Changing a minibinder against a putative prefoldin subunit 5

The target is a putative prefoldin subunit 5 from Selenastraceae; the sequence shown may be one domain of it.

Target sequence: MRASATQLSSVRESVESNCNDLADKSMQLQRLMAHFSSSNRAVQGLADSKPGQPLMVPLTESLYVPAKLADTRSVLVDVGTGYFVQMTTDAASDFCRRKSTKLEDTLKTVNQTLGEKRRALSQIDEVLAQKMAAGRQQQQQQQQQQPQQQTRGKSG

The binder is a minibinder of 72 residues, and its starting sequence was the first baseline.

Starting binder: GPSRFRPFVVLADVEIENPEDPEIRRLIDEVAARIRAAAAAGRSRLEFPDEERGTPYALALDDDGRLYVAAQ

Predicted complex (target, then binder):
């Protein structure tokens, strides 16, 4: 019983670590999806804008200067490689949408796996609690029976 | 591993107003120098530290010296 509880505790630690890793991955995917969604919205807003539309451009961390949109149909895109690709706003929006869709599919799989692992962890915790309670009960019964048995053996 | 995702960044083409103003020209020249230094170091863009909550700002130049700014 103690060996089984010890083995189950070891498995619990492994499953919990896996849950933590999956949760971290889920958060990373959600952040990236949010970024592509925000980028898509920005691209759509740019496509709906006209050249000459005013905006404020940060030139330092704290200093903004007035500027105007120039070409609203073309953007530079860092596609995750550190190099810029010039593309139309339509192409950039489509790229953002495709990337977000692929991430959503991956996120669904990660969240499904995480849910399965969390349920397994909960089941392990329930069994472990029952085994530890049963072990204490057996130890208490053994301690009470031992003194009585020794006393009966001498009294008899 | 895949833990080093680089965020996708869209940069819009902009023109600074009043570029003849001496203070604005000095700022543009300073920023252009910083962007080119970042490019020489292998960075695609100049990013500002995220001292405030939100997405970092990014600036880049093309070969013609046109300024591009990341949208939030």
């Amino acid at each position: 019983m103690r060996a089984s509880a010890t083995q189950l505790s070891s498995v619990r630690e492994s499953v919990e670590s896996n849950c933590n890793d999956l949760a971290d991955k889920s958060m990373q995917l959600q952040r990236l999806m949010a970024h592509f969604s925000s980028s898509n919205r920005a691209v759509q807003g740019l496509a709906d804008s006209k050249p000459g539309q005013p905006l404020m451009v940060p030139l330092t961390e704290s200093l903004y200067v007035p500027a105007k949109l120039a070409d609203t149909r073309s953007v530079l895109v860092d596609v995750g490689t550190g190099y810029f690709v010039q593309m139309t706003t339509d192409a950039a929006s489509d790229f953002c949408r495709r990337k977000s869709t692929k991430l959503e599919d991956t996120l669904k799989t990660v969240n499904q796996t995480l849910g399965e692992k969390r349920r397994a962890l909960s089941q392990i915790d329930e069994v472990l609690a029952q085994k530890m309670a049963a072990g204490r009960q057996q130890q208490q019964q053994q301690q009470q029976q031992q003194p009585q048995q020794q006393t009966r053996g001498k009294s008899g | 591993g895949p833990s080093r995702f680089r965020p996708f960044v869209v940069l819009a083409d902009v023109e600074i107003e009043n570029p003849e103003d001496p203070e604005i020209r000095r700022l543009i020249d300073e920023v252009a120098a910083r962007i080119r230094a970042a490019a020489a170091a292998g960075r695609s863009r100049l990013e500002f530290p995220d001292e405030e909550r939100g997405t970092p700002y990014a600036l880049a130049l093309d070969d013609d010296g046109r300024l591009y700014v990341a949208a939030q």

The structures described here are computer models, and the effect of each change was likewise judged by calculation, from scores of the modelled interface, with no laboratory test.

The first mutant carried two changes, P7F and Y68H. In the baseline, binder P7 sat in the first helix against target H35, and binder Y68, on the last strand, lay against target L76.

This mutant was superior by the score and became the new baseline. F7 now rested on target G80, H68 kept its place against L76, and the neighboring binder F8 gained target V79. The larger aromatic surface at position 7 may have helped, but the two changes were made together and cannot be separated.

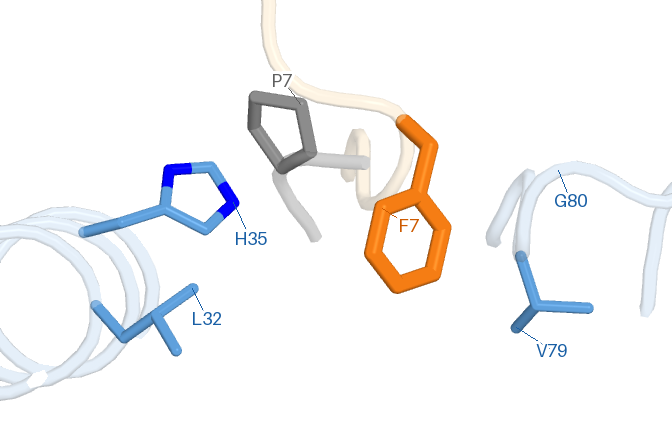
P7F in close-up, with the old side chain in gray, the new one in orange and target residues L32, H35, V79 and G80 in blue. Dashes in these pictures mark polar contacts in a single prediction; the text goes by what most predictions agree on, which may be fewer bonds.

The next mutant had a single change, L67Y. Binder L67, on the last strand, made only slight contact with target L59.

The change was predicted to be very harmful, and the baseline stayed as it was. Y67 held no lasting contact with the target, and binder F8, far along the chain, lost target S39, V77 and C96. Tyrosine is bulkier than leucine and carries a polar hydroxyl, so it may have suited this spot poorly.

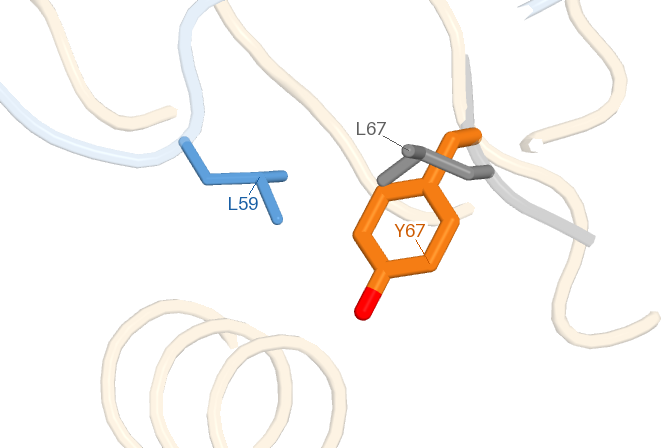
L67Y in close-up, with target residue L59.

Three changes came next: F8V, E15K and L59Y. Binder F8 was surrounded by target H35, F36, S39, V77, V79, F95 and C96, and its backbone hydrogen-bonded to H35. Binder E15 paired through its backbone with target K68 and also touched A70. Binder L59 lightly touched target V57, P58 and L59.

The mutant was far inferior by the score and was dropped. The model gave no trustworthy placement for the binder, so there are no new contacts to interpret. Valine offers much less surface than phenylalanine, and lysine puts a positive charge near the target's K68; either could have hurt, and the trial does not say which did.

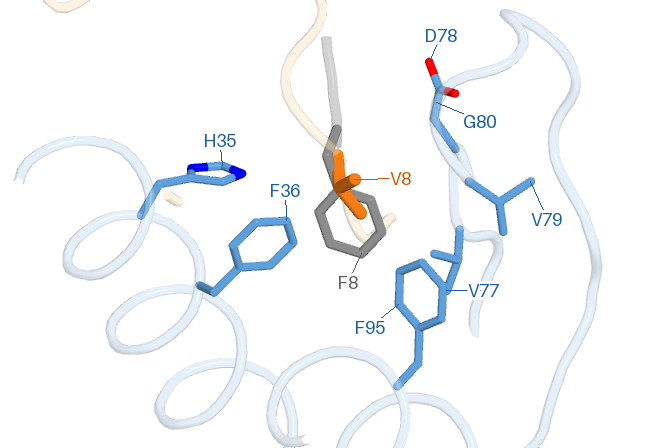
F8V in close-up, with target residues H35, F36, V77, D78, V79, G80 and F95.

Another triple mutant combined F8K, R66F and V69F. F8 had the same rich surroundings as before. Binder R66 only grazed target A70, and binder V69 lay against target V57.

Together these changes were predicted to be very harmful, so the baseline was kept. K8 retained only slight contact with target S39 and D78, F66 found no stable partner, and F69 reached P58 as well as V57. A likely contributor is the charged lysine, which cannot replace an aromatic ring among mostly nonpolar neighbors, though the other two changes may share the blame.

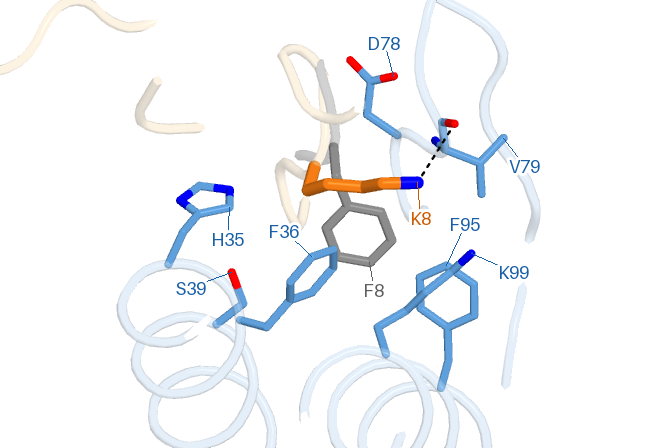
F8K in close-up, with target residues H35, F36, S39, D78, V79, F95 and K99.

P49R was tried alone. Binder P49, on the second strand, made slight contact with target E61.

The mutant was superior by the score, and R49 was carried forward. Its own contact with E61 remained slight, but the next two binder residues gained more: D50 hydrogen-bonded to target Y64, and E51 paired backbone to backbone with E61. Arginine's positive charge near the acidic E61 is a plausible reason for the gain.

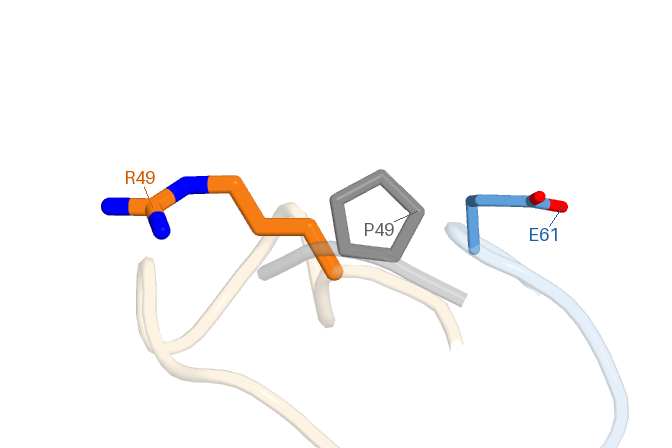
P49R in close-up, with target residue E61.

The following mutant joined R4Y, F5Y and S44D. Binder R4 and F5, near the start of the chain, had no stable target contact. Binder S44, in a loop, touched target G82 and F84.

It was inferior by the score, and the baseline did not change. Y4 did gain something, a side-chain hydrogen bond to the backbone of target Q28 and contact with L32, while Y5 still touched nothing steadily. D44 kept G82 and F84 and added Y83, but its negative charge now lay close to target D78. That repulsion may have outweighed the gains at Y4.

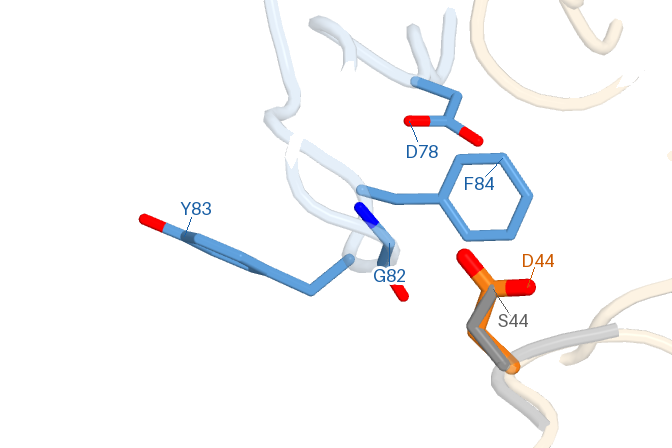
S44D in close-up, with target residues D78, G82, Y83 and F84.

V10A, E51N and V69L were then combined. Binder V10, on the first strand, lay against target V43 and V75. Binder E51 paired with E61 through its backbone, and V69 touched V57.

This mutant, too, was inferior by the score and was set aside. A10 kept V75 but lost V43, N51 preserved the backbone pairing, and L69 added P58 to V57. The smaller nonpolar surface of alanine is a reasonable suspect, but not a proven one, since three changes were made.

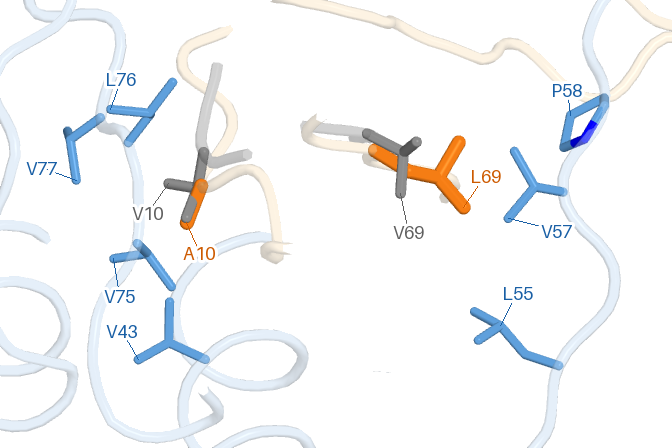
V10A and V69L in close-up, with target residues V43, L55, V57, P58, V75, L76 and V77.

L11V was a single, conservative-looking change. Binder L11, on the first strand, paired with target L76 through its backbone and rested its side chain on F84.

It was predicted to be very harmful, and leucine stayed. V11 kept the backbone pairing and touched L76, but no longer reached F84. Elsewhere the binder's R34 lost its salt bridge with target E61, and E51 lost its backbone pairing there. Valine's shorter side chain probably explains the missing F84 contact; the distant losses are harder to account for.

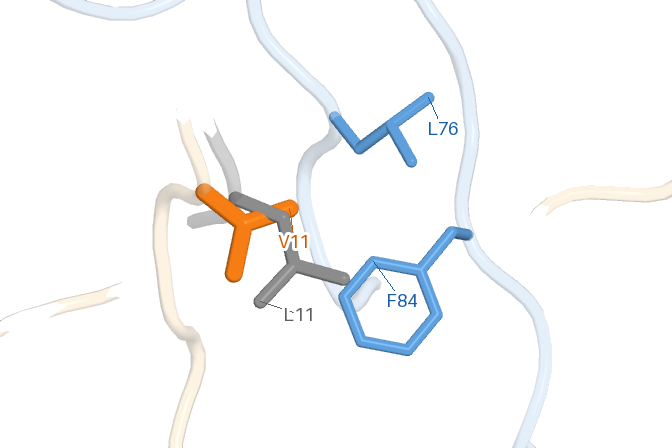
L11V in close-up, with target residues L76 and F84.

V14Q was also made alone. Binder V14, on the same strand, lay against target L55.

The result was far inferior by the score, and valine was kept. The model could not place this mutant with confidence, so its contacts say nothing useful. The likely reason is polarity: glutamine's amide is a poor substitute for a nonpolar side chain facing a leucine.

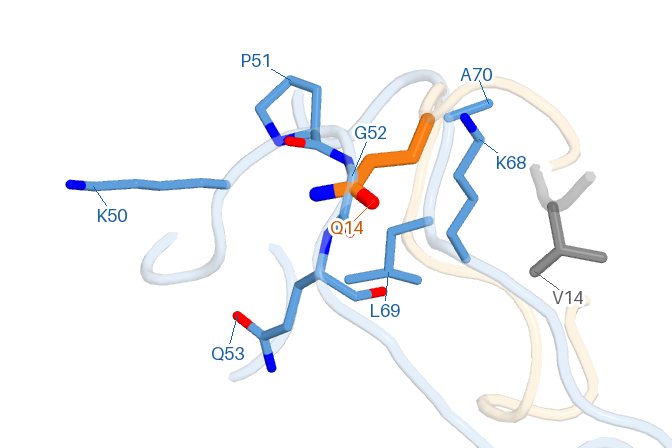
V14Q in close-up, laid onto the earlier design's pose, with target residues K50, P51, G52, Q53, K68, L69 and A70.

The next mutant brought together F8K, A12V and S44T. F8 again had its broad set of target neighbors, binder A12 touched target L46, and S44 touched G82 and F84.

The combination was predicted to be very harmful and was not adopted. The binder moved on the target, and K8 was left with a faint contact to D78. V12 and T44 kept the contacts of the residues they replaced. The loss of the aromatic side chain at position 8 is therefore the most visible damage, though the other changes cannot be cleared.

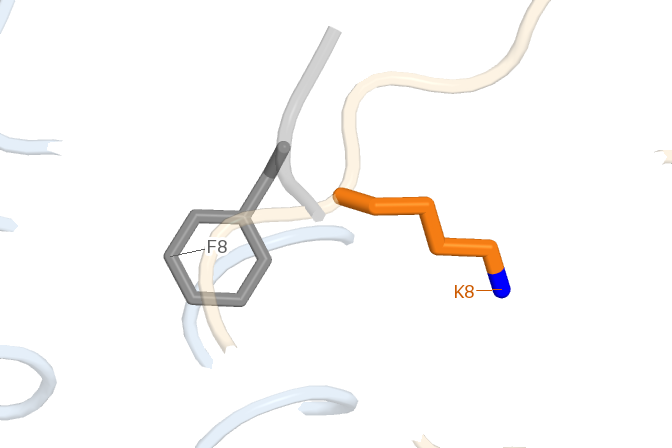
F8K in close-up, with the old binder laid onto the new pose and no target residue close enough to be drawn.

V9G tested the first strand once more. Binder V9 paired backbone to backbone with target D78, and its side chain had no listed contact.

Even so, the mutant was far inferior by the score, and V9 remained. G9 kept that pairing and added a backbone hydrogen bond to target S39, yet the binder shifted: D13 lost target A70 and D71, and S44 lost F84. Glycine has no side chain and makes the backbone more flexible, which may have loosened the strand.

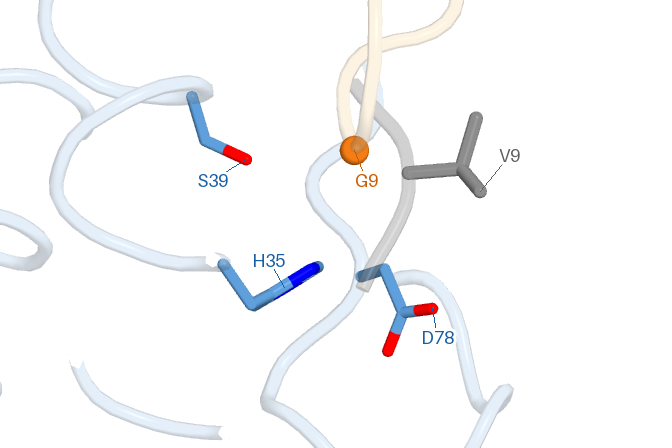
V9G in close-up, with target residues H35, S39 and D78.

Three changes followed: E15V, E51D and D62E. In this baseline, E15 formed a salt bridge with target K68 as well as a backbone pairing, and it touched A70. E51 paired with E61, and binder D62 brushed target L76.

The mutant was predicted to be very harmful and was rejected. V15 kept only the backbone pairing, D51 held its contacts, and E62 settled more firmly on L76. Losing the negative charge opposite K68 is a likely cause, though it was not tested separately.

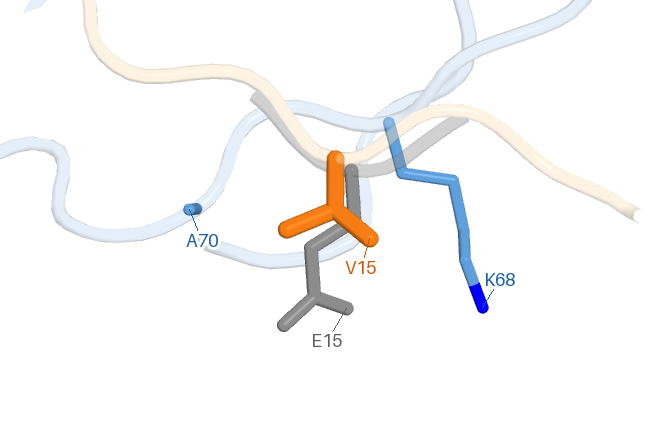
E15V in close-up, with target residues K68 and A70.

D13R, E52M and Q72D came as a set. Binder D13 paired with target A70 through its backbone and lay near D71. Binder E52 touched target Y64, and binder Q72 barely reached A42.

The set was superior by the score and became the baseline. R13 kept the backbone pairing and its contact with A70, M52 stayed on Y64, and D72 lightly touched S38 and A42. Binder E17 gained K68 and D50 gained P58, while E15 lost its packing against K68. Removing an acid from beside the target's D71 may have helped, but the gain belongs to the set.

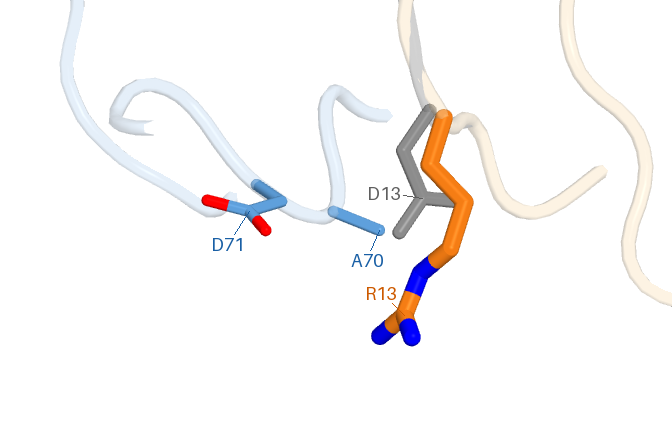
D13R in close-up, with target residues A70 and D71.

R45M was paired with L59F. Binder R45, in a loop, formed a salt bridge with target D78 and lay against F84. Binder L59 touched the target's own L59.

The mutant proved far inferior by the score, leaving the baseline in place. M45 kept F84, F59 moved to V57, and F8 lost S39, V77 and C96. Methionine has no charge to offer D78, which may explain part of the drop.

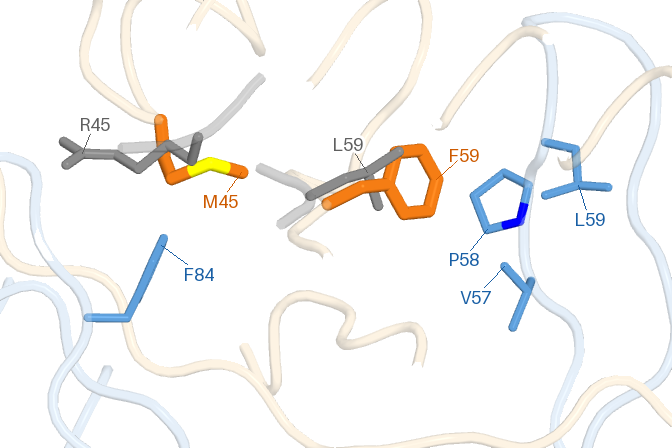
R45M and L59F in close-up, with the old binder laid onto the new pose and target residues V57, P58, L59 and F84.

Position 45 was changed again in R45E, together with R53M. R45 had the same two partners, and binder R53 only skimmed target Y64.

This pair was predicted to be harmful, and both arginines stayed. E45 still touched F84, but the salt bridge was gone, and M53 held nothing steadily. F8 lost its backbone hydrogen bond to H35 and its contacts with S39 and V77, despite new contacts from R13, V14 and I16. An acid facing the acidic D78 is the probable problem.

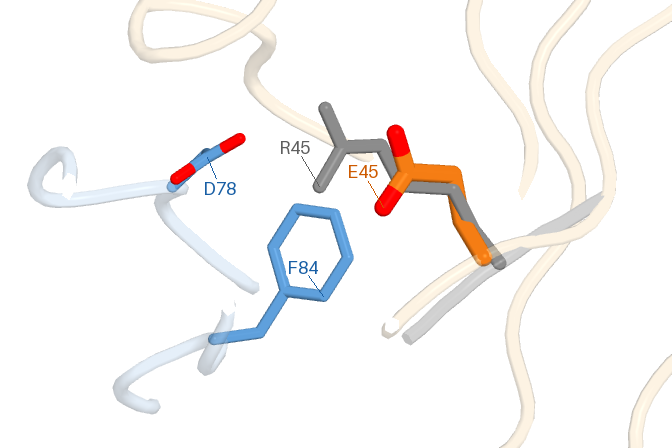
R45E in close-up, with target residues D78 and F84.

The next mutant held F7H and M52F. Binder F7 now lay against target L32 and F36 and paired with G80 through its backbone, while M52 touched Y64.

These changes were predicted to be harmless, with a score about equal to the baseline's, and they were not carried forward. H7 made only slight contact with D78 and G80, whereas F52 kept Y64 and added S62. A loss at one position may have offset a gain at the other, but the contacts cannot settle that.

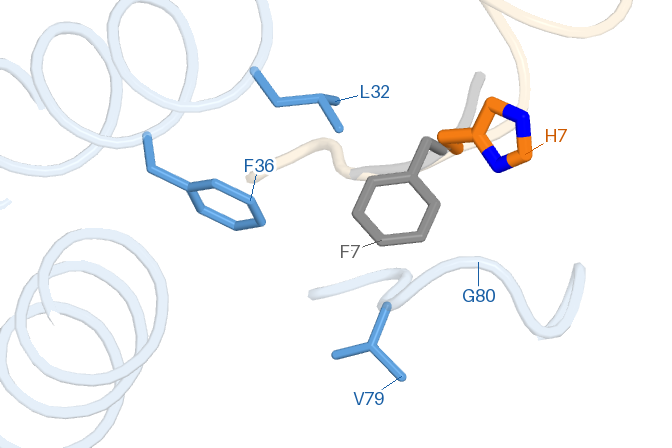
F7H in close-up, with target residues L32, F36, V79 and G80.

That was the last mutant. The overall best was the baseline set by the D13R trial, carrying P7F, Y68H, P49R, D13R, E52M and Q72D. It was far superior to the starting design by the score, and its interface was modelled with confidence.

Final binder: GPSRFRFFVVLARVEIENPEDPEIRRLIDEVAARIRAAAAAGRSRLEFRDEMRGTPYALALDDDGRLHVAAD

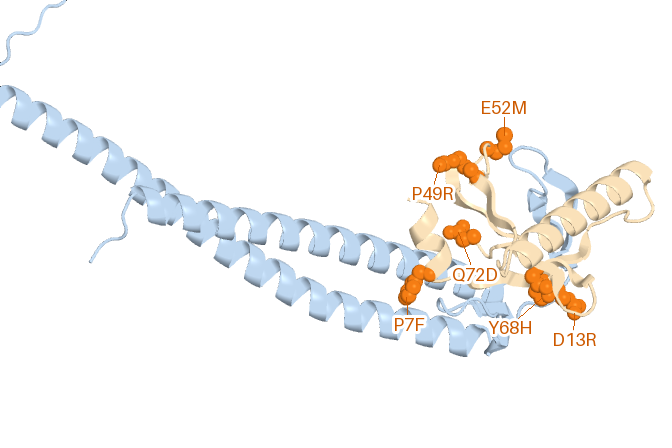
The whole final complex, with the target in pale blue, the binder in pale orange and the side chains that differ from the start as orange spheres.

Taken together, the predictions favor a binder whose first strand pairs with the target's backbone and presents nonpolar side chains. Leucine at 11 and valine at 9 and 14 have the clearest support, because each was changed alone with a large predicted loss. Valine at 10 also seems preferable to alanine. Position 8 appears to want a large aromatic residue: valine and lysine both appeared only in poor mutants, though always with other changes.

Charge should complement the target. The predictions favor arginine at 49, near E61, and, less certainly, arginine at 45 facing D78, glutamate at 15 facing K68 and arginine rather than aspartate at 13 near D71. Extra acid near D78 is best avoided, as at position 44. Leucine at 67 is worth keeping despite its slight contact, since tyrosine there was predicted to be very harmful. Position 7 looks more tolerant, with phenylalanine and histidine both appearing in good company.